Redesigning a minibinder against a gamma-glutamylcyclotransferase AIG2-like protein

The target was a gamma-glutamylcyclotransferase AIG2-like domain-containing protein, or possibly one domain of it.

Target sequence: MLSLFVYGTLGPNRPNAHILENMGGTWATAYVHSELHAKGWGAALGFPGILLNENASTVQGFVFFSENLAQHWTMLDEFEGEGYVRSPVQATLIETGECINTWIYSLK

Starting binder: GLRGTMRRLRREVEKLGSEELERILDRLTRAMFRYARERTPENRREALRILQRFVETFVEFRDRHPDPRLAETYERIIDILREIALMYLNVPFS

All structures and outcomes here are computer predictions, and none was measured in an experiment.

1. The first design put methionine in place of the binder's Arg44 and valine in place of Leu51, both in helix 3. Arg44 had hydrogen-bonded to the backbone of target Glu78 and Phe79 and leaned on Phe79, while Leu51 touched target Trp41. The pair ranked far lower than the starting sequence. No reliable bound structure emerged, perhaps because methionine cannot replace arginine's hydrogen bonds, though the shorter valine may also have contributed.

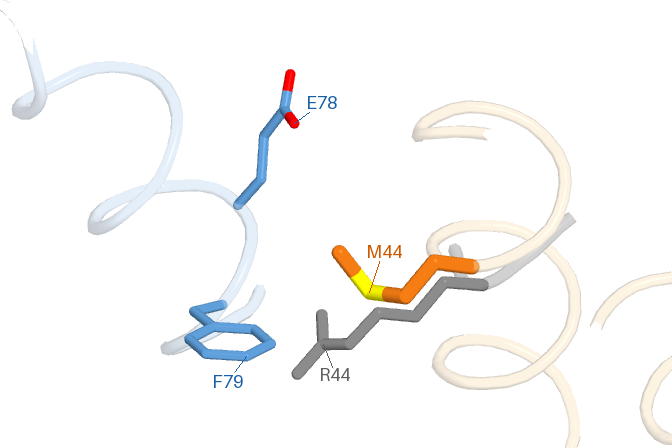
Methionine (orange) in place of Arg44 (gray), with target Glu78 and Phe79 in blue. The close-ups each come from a single predicted structure, whose polar contacts are dashed; the text counts only contacts that most of the models share.

2. Glutamate went in place of Arg82, a helix 4 residue that hydrogen-bonded to the backbone of target Leu45 and lay against target Phe47. The change was predicted to be severely damaging. The binder's placement became uncertain, plausibly because a negatively charged glutamate cannot donate a hydrogen bond to a backbone carbonyl.

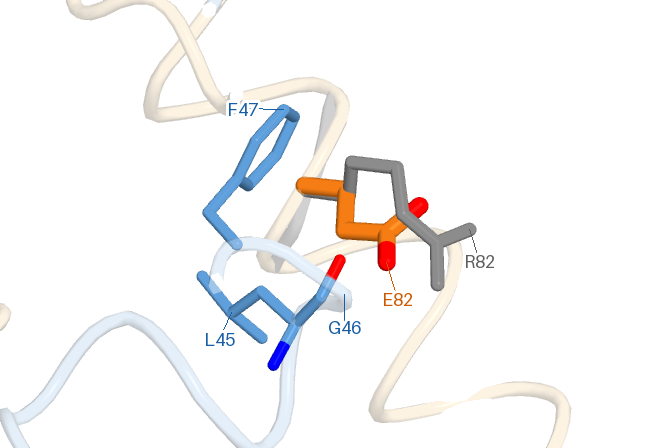
Glutamate in place of Arg82, overlaid on the parent's pose beside target Leu45, Gly46 and Phe47.

3. Helix 3 received valine in place of Leu48 and arginine in place of Gln52, where both old residues touched target Trp41. This design scored above the starting binder and became the parent sequence. Both new side chains still met Trp41. Arginine can interact favorably with an aromatic ring, which may have helped, but neither change was tested alone.

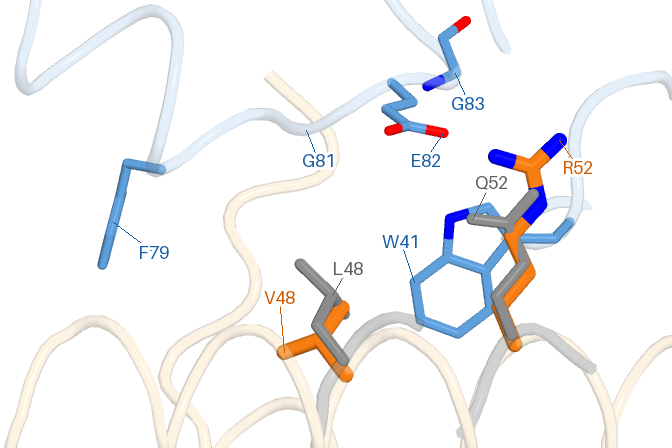
Arginine in place of Gln52 and valine in place of Leu48, with target Trp41, Phe79 and Glu82.

4. Next came phenylalanine in place of Leu51, next to target Trp41, and leucine in place of Pro92 in the binder's C-terminal tail. The proline had contacted target Leu10, Phe79 and Glu80, with its backbone hydrogen-bonded to Thr9. The design ranked lower than the parent sequence. Phe51 additionally reached target Leu45 and Leu92 reached target Asn16, but the tail lost backbone pairing with Thr9, and binder Val48 left Trp41. The added bulk may have disturbed the existing fit.

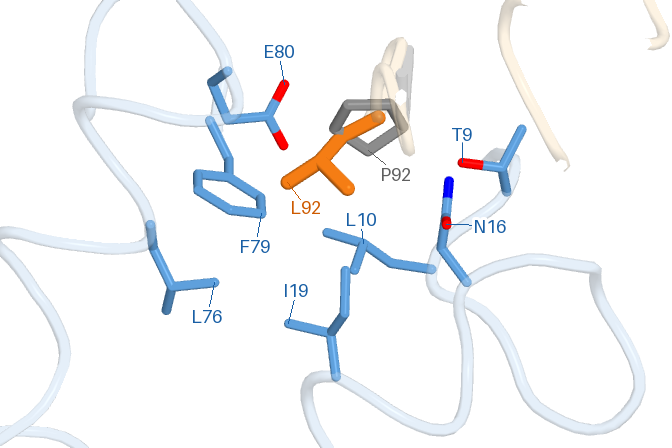
Leucine in place of Pro92, with target Thr9, Leu10, Asn16, Phe79 and Glu80.

5. Histidine was tried in place of Arg45, which formed a salt bridge with target Glu78, along with isoleucine in place of Arg52, which rested on target Trp41. Together they scored far below the parent sequence. The complex could not be modelled reliably, so any role for the missing salt bridge or arginine-ring contact is an inference.

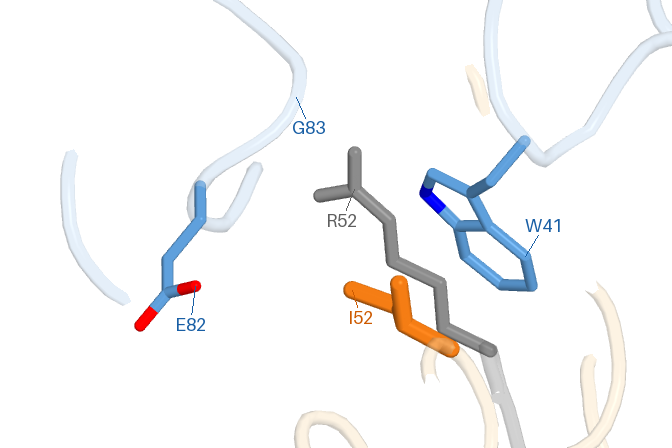
Isoleucine in place of Arg52, with target Trp41, Glu82 and Gly83.

6. This design had histidine in place of Phe58, a helix 3 residue with no lasting target contact. It ranked far higher, and the change was carried forward. His58 made no lasting contact either. Elsewhere, binder Val55 reached target Leu45, Arg44 showed a hydrogen bond to the backbone of target Glu78 that its parent lacked, and Arg45 sat less snugly against Glu78. The benefit was probably indirect, perhaps a shift in how the helices settled.

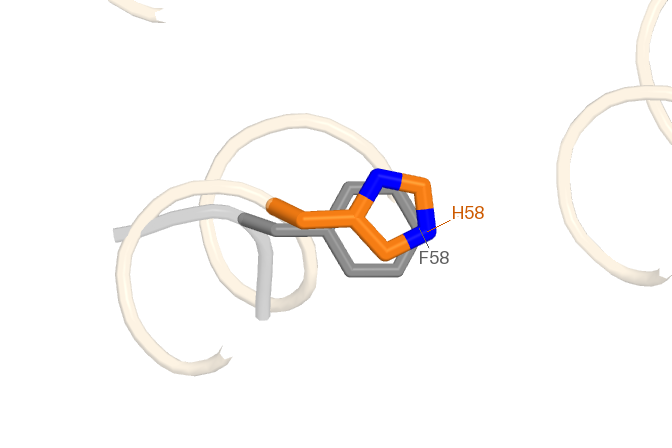
Histidine in place of Phe58, with no target residue near enough to show.

7. In the tail, proline went in place of Asn90, which had hydrogen-bonded to target Asn16. The result fell far below the parent sequence. Pro90 touched target Asn16 and Phe79 without that bond, and binder Arg44 lost its bond to target Glu78. Proline lacks asparagine's polar amide and restricts the backbone, and either could have unsettled the tail.

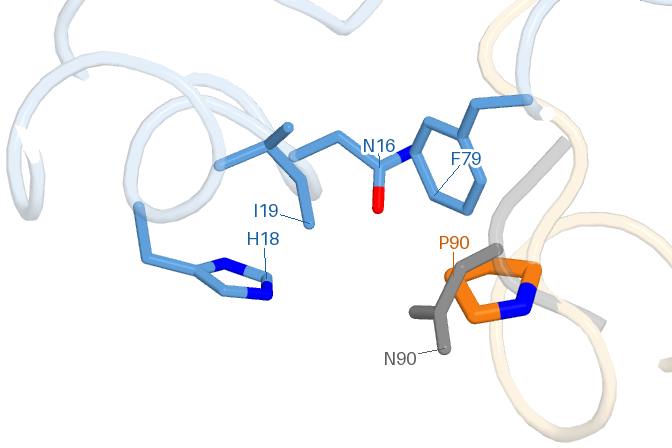
Proline in place of Asn90, with target Asn16, His18, Ile19 and Phe79.

8. Helix 4 took methionine in place of Leu86, which sat against target Pro15 and Phe47. This was predicted to be highly damaging. Met86 kept those contacts and added target Thr9, while binder Arg44 lost its bond to target Glu78. The contacts hardly explain so large a drop, although branched leucine may fit better than flexible methionine.

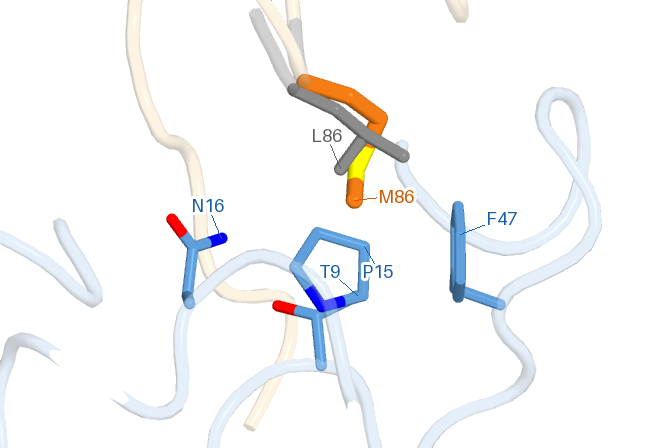
Methionine in place of Leu86, with target Thr9, Pro15, Asn16 and Phe47.

9. The changes here were glutamate in place of Arg11 in helix 1 and valine in place of Met32 in helix 2, neither in steady contact with the target. The design scored below the parent sequence. The new residues also stayed off the interface, though binder Asn90 gained contact with target Phe79 and Arg44 lost its bond to target Glu78. An effect on the binder's own fold is possible.

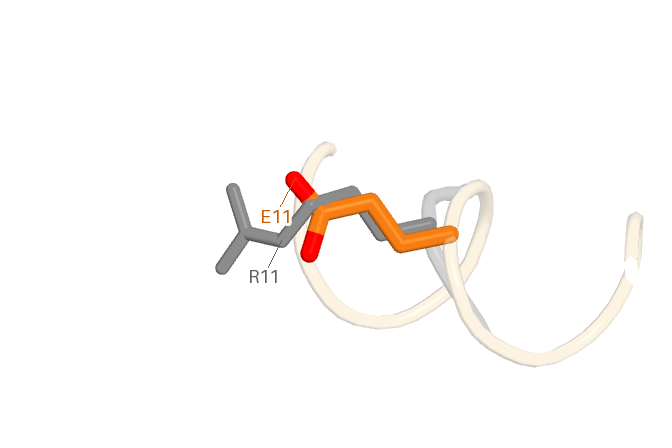
Glutamate in place of Arg11, with no target residue within drawing range.

10. Glutamine in place of Pro41, which only grazed target Glu78, was paired with leucine in place of Phe93, which nestled among target Trp41, Gly42, Leu45 and Phe47. The pair ranked far lower than the parent sequence and yielded no dependable complex. Removing a ring from that largely hydrophobic pocket is a plausible cause, but its effect was not isolated.

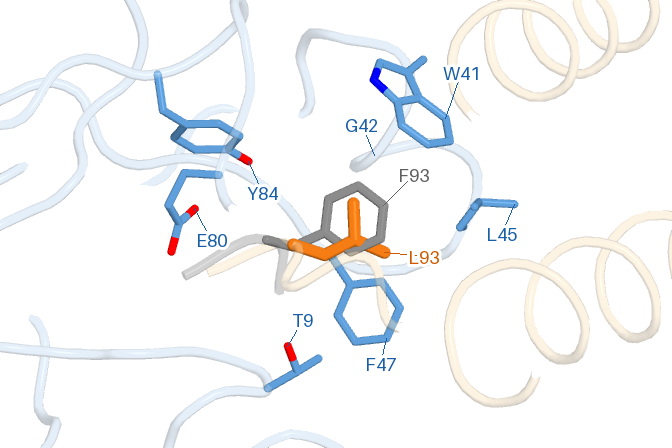
Leucine in place of Phe93, with target Trp41, Gly42, Leu45 and Phe47.

11. Leucine went in place of Arg45, the salt-bridge partner of target Glu78, and aspartate in place of Leu51, beside target Trp41. The combination was predicted to be very damaging. The salt bridge vanished, and Asp51 now lay against the tryptophan, where burying a charge is probably costly. In the tail, Ser94 gained contacts with target Tyr84 and Tyr105, while Asn90 lost its bond to target Asn16.

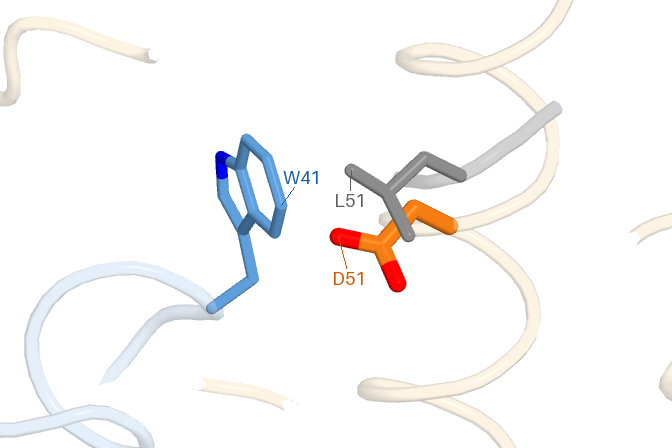
Aspartate in place of Leu51, with target Trp41.

12. This design combined histidine in place of Arg45, opposite target Glu78, with aspartate in place of Ser94. That terminal serine had touched target Tyr7 and used its backbone to hydrogen-bond with Gly8, Thr9, Leu10 and Glu80. The design scored far below the parent sequence. His45 made no salt bridge. Asp94 bonded to the target backbone from Tyr7 to Leu10 but brought a negative charge near Glu80, so both lost attraction and new repulsion may have counted.

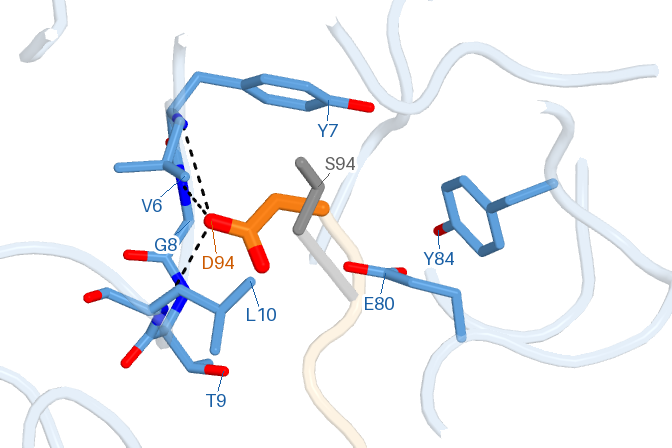
Aspartate in place of Ser94, with target Tyr7, Gly8, Thr9, Leu10 and Glu80.

13. The tail received methionine in place of Asn90, the partner of target Asn16, and leucine in place of Phe93, in the pocket lined by target Trp41 and Phe47. It ranked far lower than the parent sequence. No trustworthy binding position was found, suggesting that the tail could not spare both its polar link and its aromatic anchor.

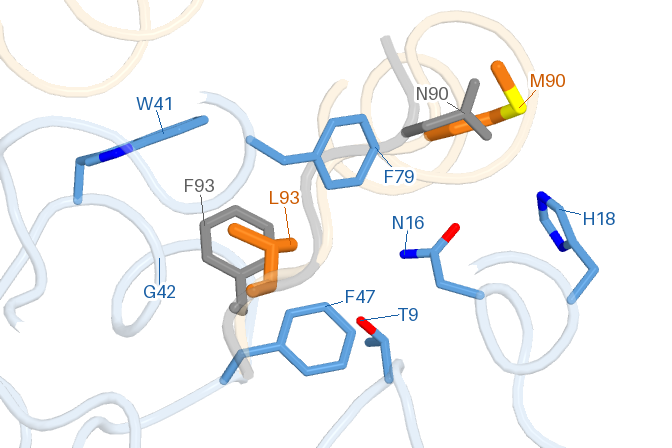
Leucine in place of Phe93 and methionine in place of Asn90, with target Asn16, Trp41, Phe47 and Phe79.

14. Proline was put in place of Arg44, which bonded to the backbone of target Glu78 and Phe79, and aspartate in place of Ser94, which lay along the target's Tyr7 to Leu10 loop. The changes were predicted to be severely damaging. Pro44 held no target contact, and Asp94 again bonded to the loop close to target Glu80. A new backbone bond from binder Asn90 to target Asn16 apparently could not offset the missing arginine, charge repulsion or possible helix strain.

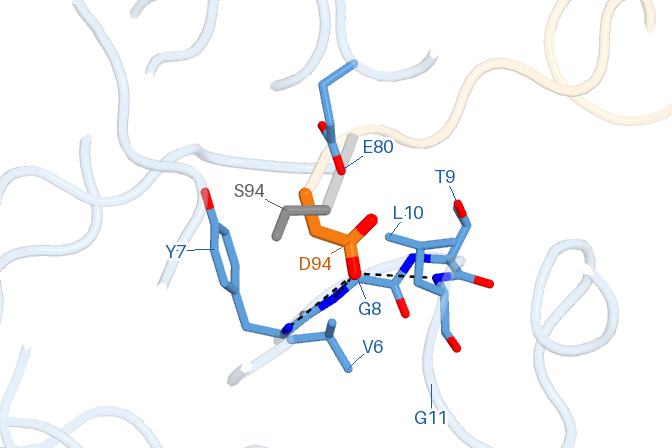
Aspartate in place of Ser94, with target Val6 through Gly11 and Glu80.

15. Arginine in place of Pro41, at the fringe of target Glu78, came with serine in place of Pro92, which touched target Leu10, Phe79 and Glu80. The design ranked lower than the parent sequence. Arg41 formed a salt bridge with Glu78, and Ser92 hydrogen-bonded to Glu80 but left Leu10. Binder Arg44 loosened its hold on Glu78 and Phe79, and Asn90 released target Asn16. Those losses, or a floppier tail, may have outweighed the new polar contacts.

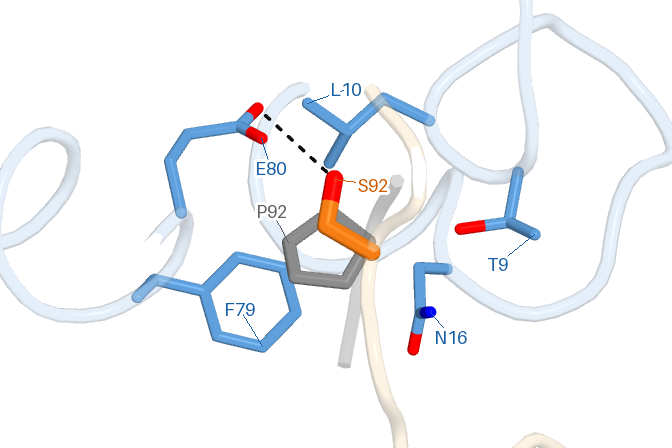
Serine in place of Pro92, with target Thr9, Leu10, Asn16, Phe79 and Glu80.

16. Leucine went in place of Ile24 in helix 2 and alanine in place of Met87 in helix 4, neither of which had a persistent target contact. The pair was predicted to be advantageous and joined the parent sequence. Neither new residue engaged the target, so contacts do not explain the gain. Both favor helices and may have suited the binder's fold.

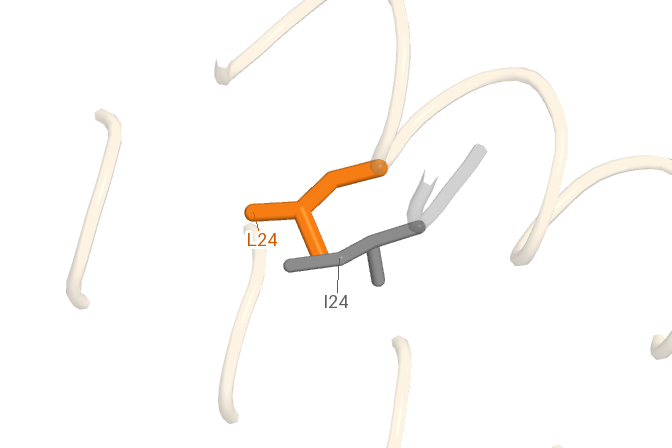
Leucine in place of Ile24, with no target residue close enough to appear.

17. Helix 3 took isoleucine in place of Val55, which touched target Trp41 and Leu45, and tyrosine in place of Val59, which just brushed target Ala44. This scored far below the parent sequence. Ile55 kept its neighbors, and Tyr59 lay against Ala44 and hydrogen-bonded to its backbone, but binder Ile78 lost target Leu45. The larger side chains may have crowded this patch.

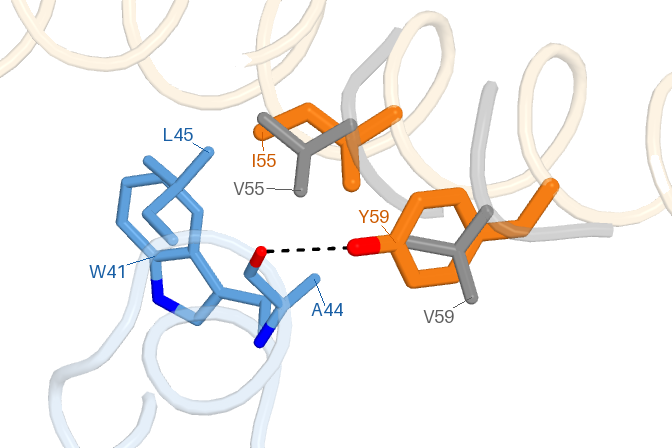
Isoleucine in place of Val55 and tyrosine in place of Val59, with target Trp41, Ala44 and Leu45.

18. Lysine was tried in place of Arg45, which paired with target Glu78, alongside serine in place of Leu86, which rested on target Phe47. The design ranked far lower than the parent sequence. Lys45 preserved the salt bridge, whereas Ser86 lost touch with the target. That hints at a cost from the missing hydrophobic contact, though lysine may have contributed.

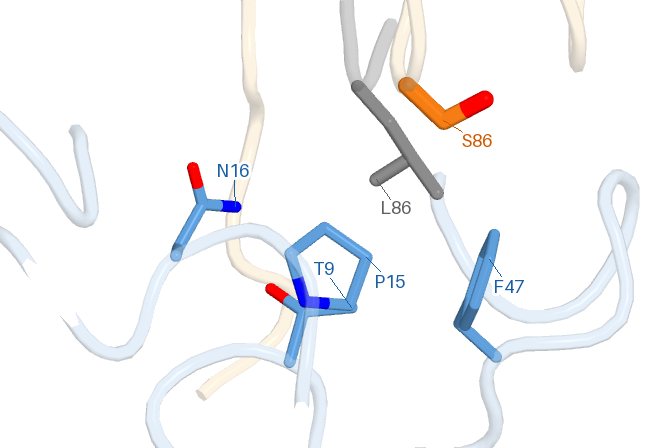
Serine in place of Leu86, with target Thr9, Pro15, Asn16 and Phe47.

19. This design put arginine in place of Pro41, which skimmed target Glu78, and alanine in place of Arg44, which lay on target Phe79 and bonded to its backbone. It scored far below the parent sequence. Arg41 again formed a salt bridge with Glu78, but the alanine made no lasting contact. The added charge pair seemingly could not substitute for Arg44's grip.

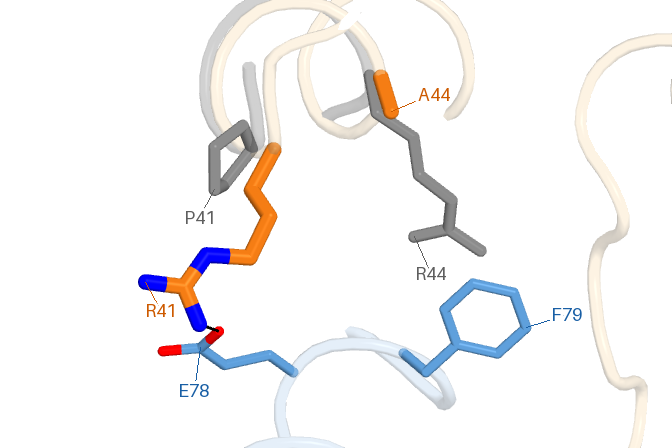
Alanine in place of Arg44 and arginine in place of Pro41, with target Glu78 and Phe79.

The best overall was design 16, which carried Leu24, Val48, Arg52, His58 and Ala87. It ranked far higher than the starting binder, and its interface was predicted with confidence.

Final binder: GLRGTMRRLRREVEKLGSEELERLLDRLTRAMFRYARERTPENRREAVRILRRFVETHVEFRDRHPDPRLAETYERIIDILREIALAYLNVPFS

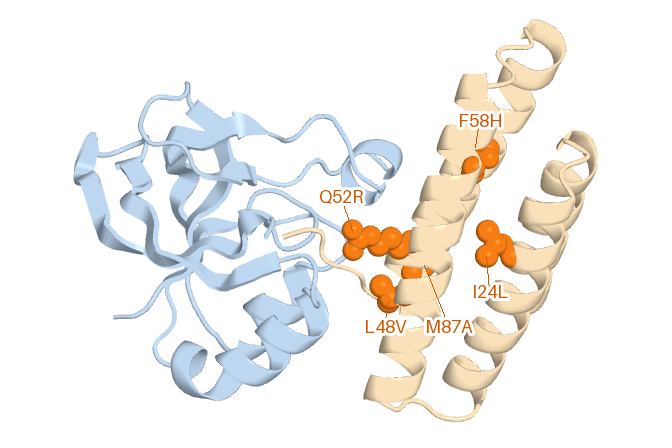
The final complex, with the target in pale blue, the binder in pale orange and the changed side chains as orange spheres.

For this target, the predictions favor a binder tail whose backbone hydrogen-bonds along the target's Gly8 to Leu10 loop. In that tail, they favor polar Asn90 for target Asn16, hydrophobic Val91, rigid Pro92, aromatic Phe93 between target Trp41 and Phe47, and a small, neutral side chain at position 94.

On the binder's helices, they favor aliphatic Val48, Leu51, Val55, Ile78 and Leu86 over target Trp41, Leu45 and Phe47, with Arg52 also against the tryptophan. Binder Arg44 and Arg82 supply hydrogen bonds to the target's backbone, and Arg45 offers a positive charge to target Glu78. Positions outside the interface are worth varying too, as His58 showed.

The predictions disfavor glutamate at binder position 82, methionine at 86 and proline at 90. Less certainly, because the changes came in pairs, they also argue against acids at 51 or 94, extra bulk at 55 and 59, and replacing Arg44, Arg45, Pro92 or Phe93.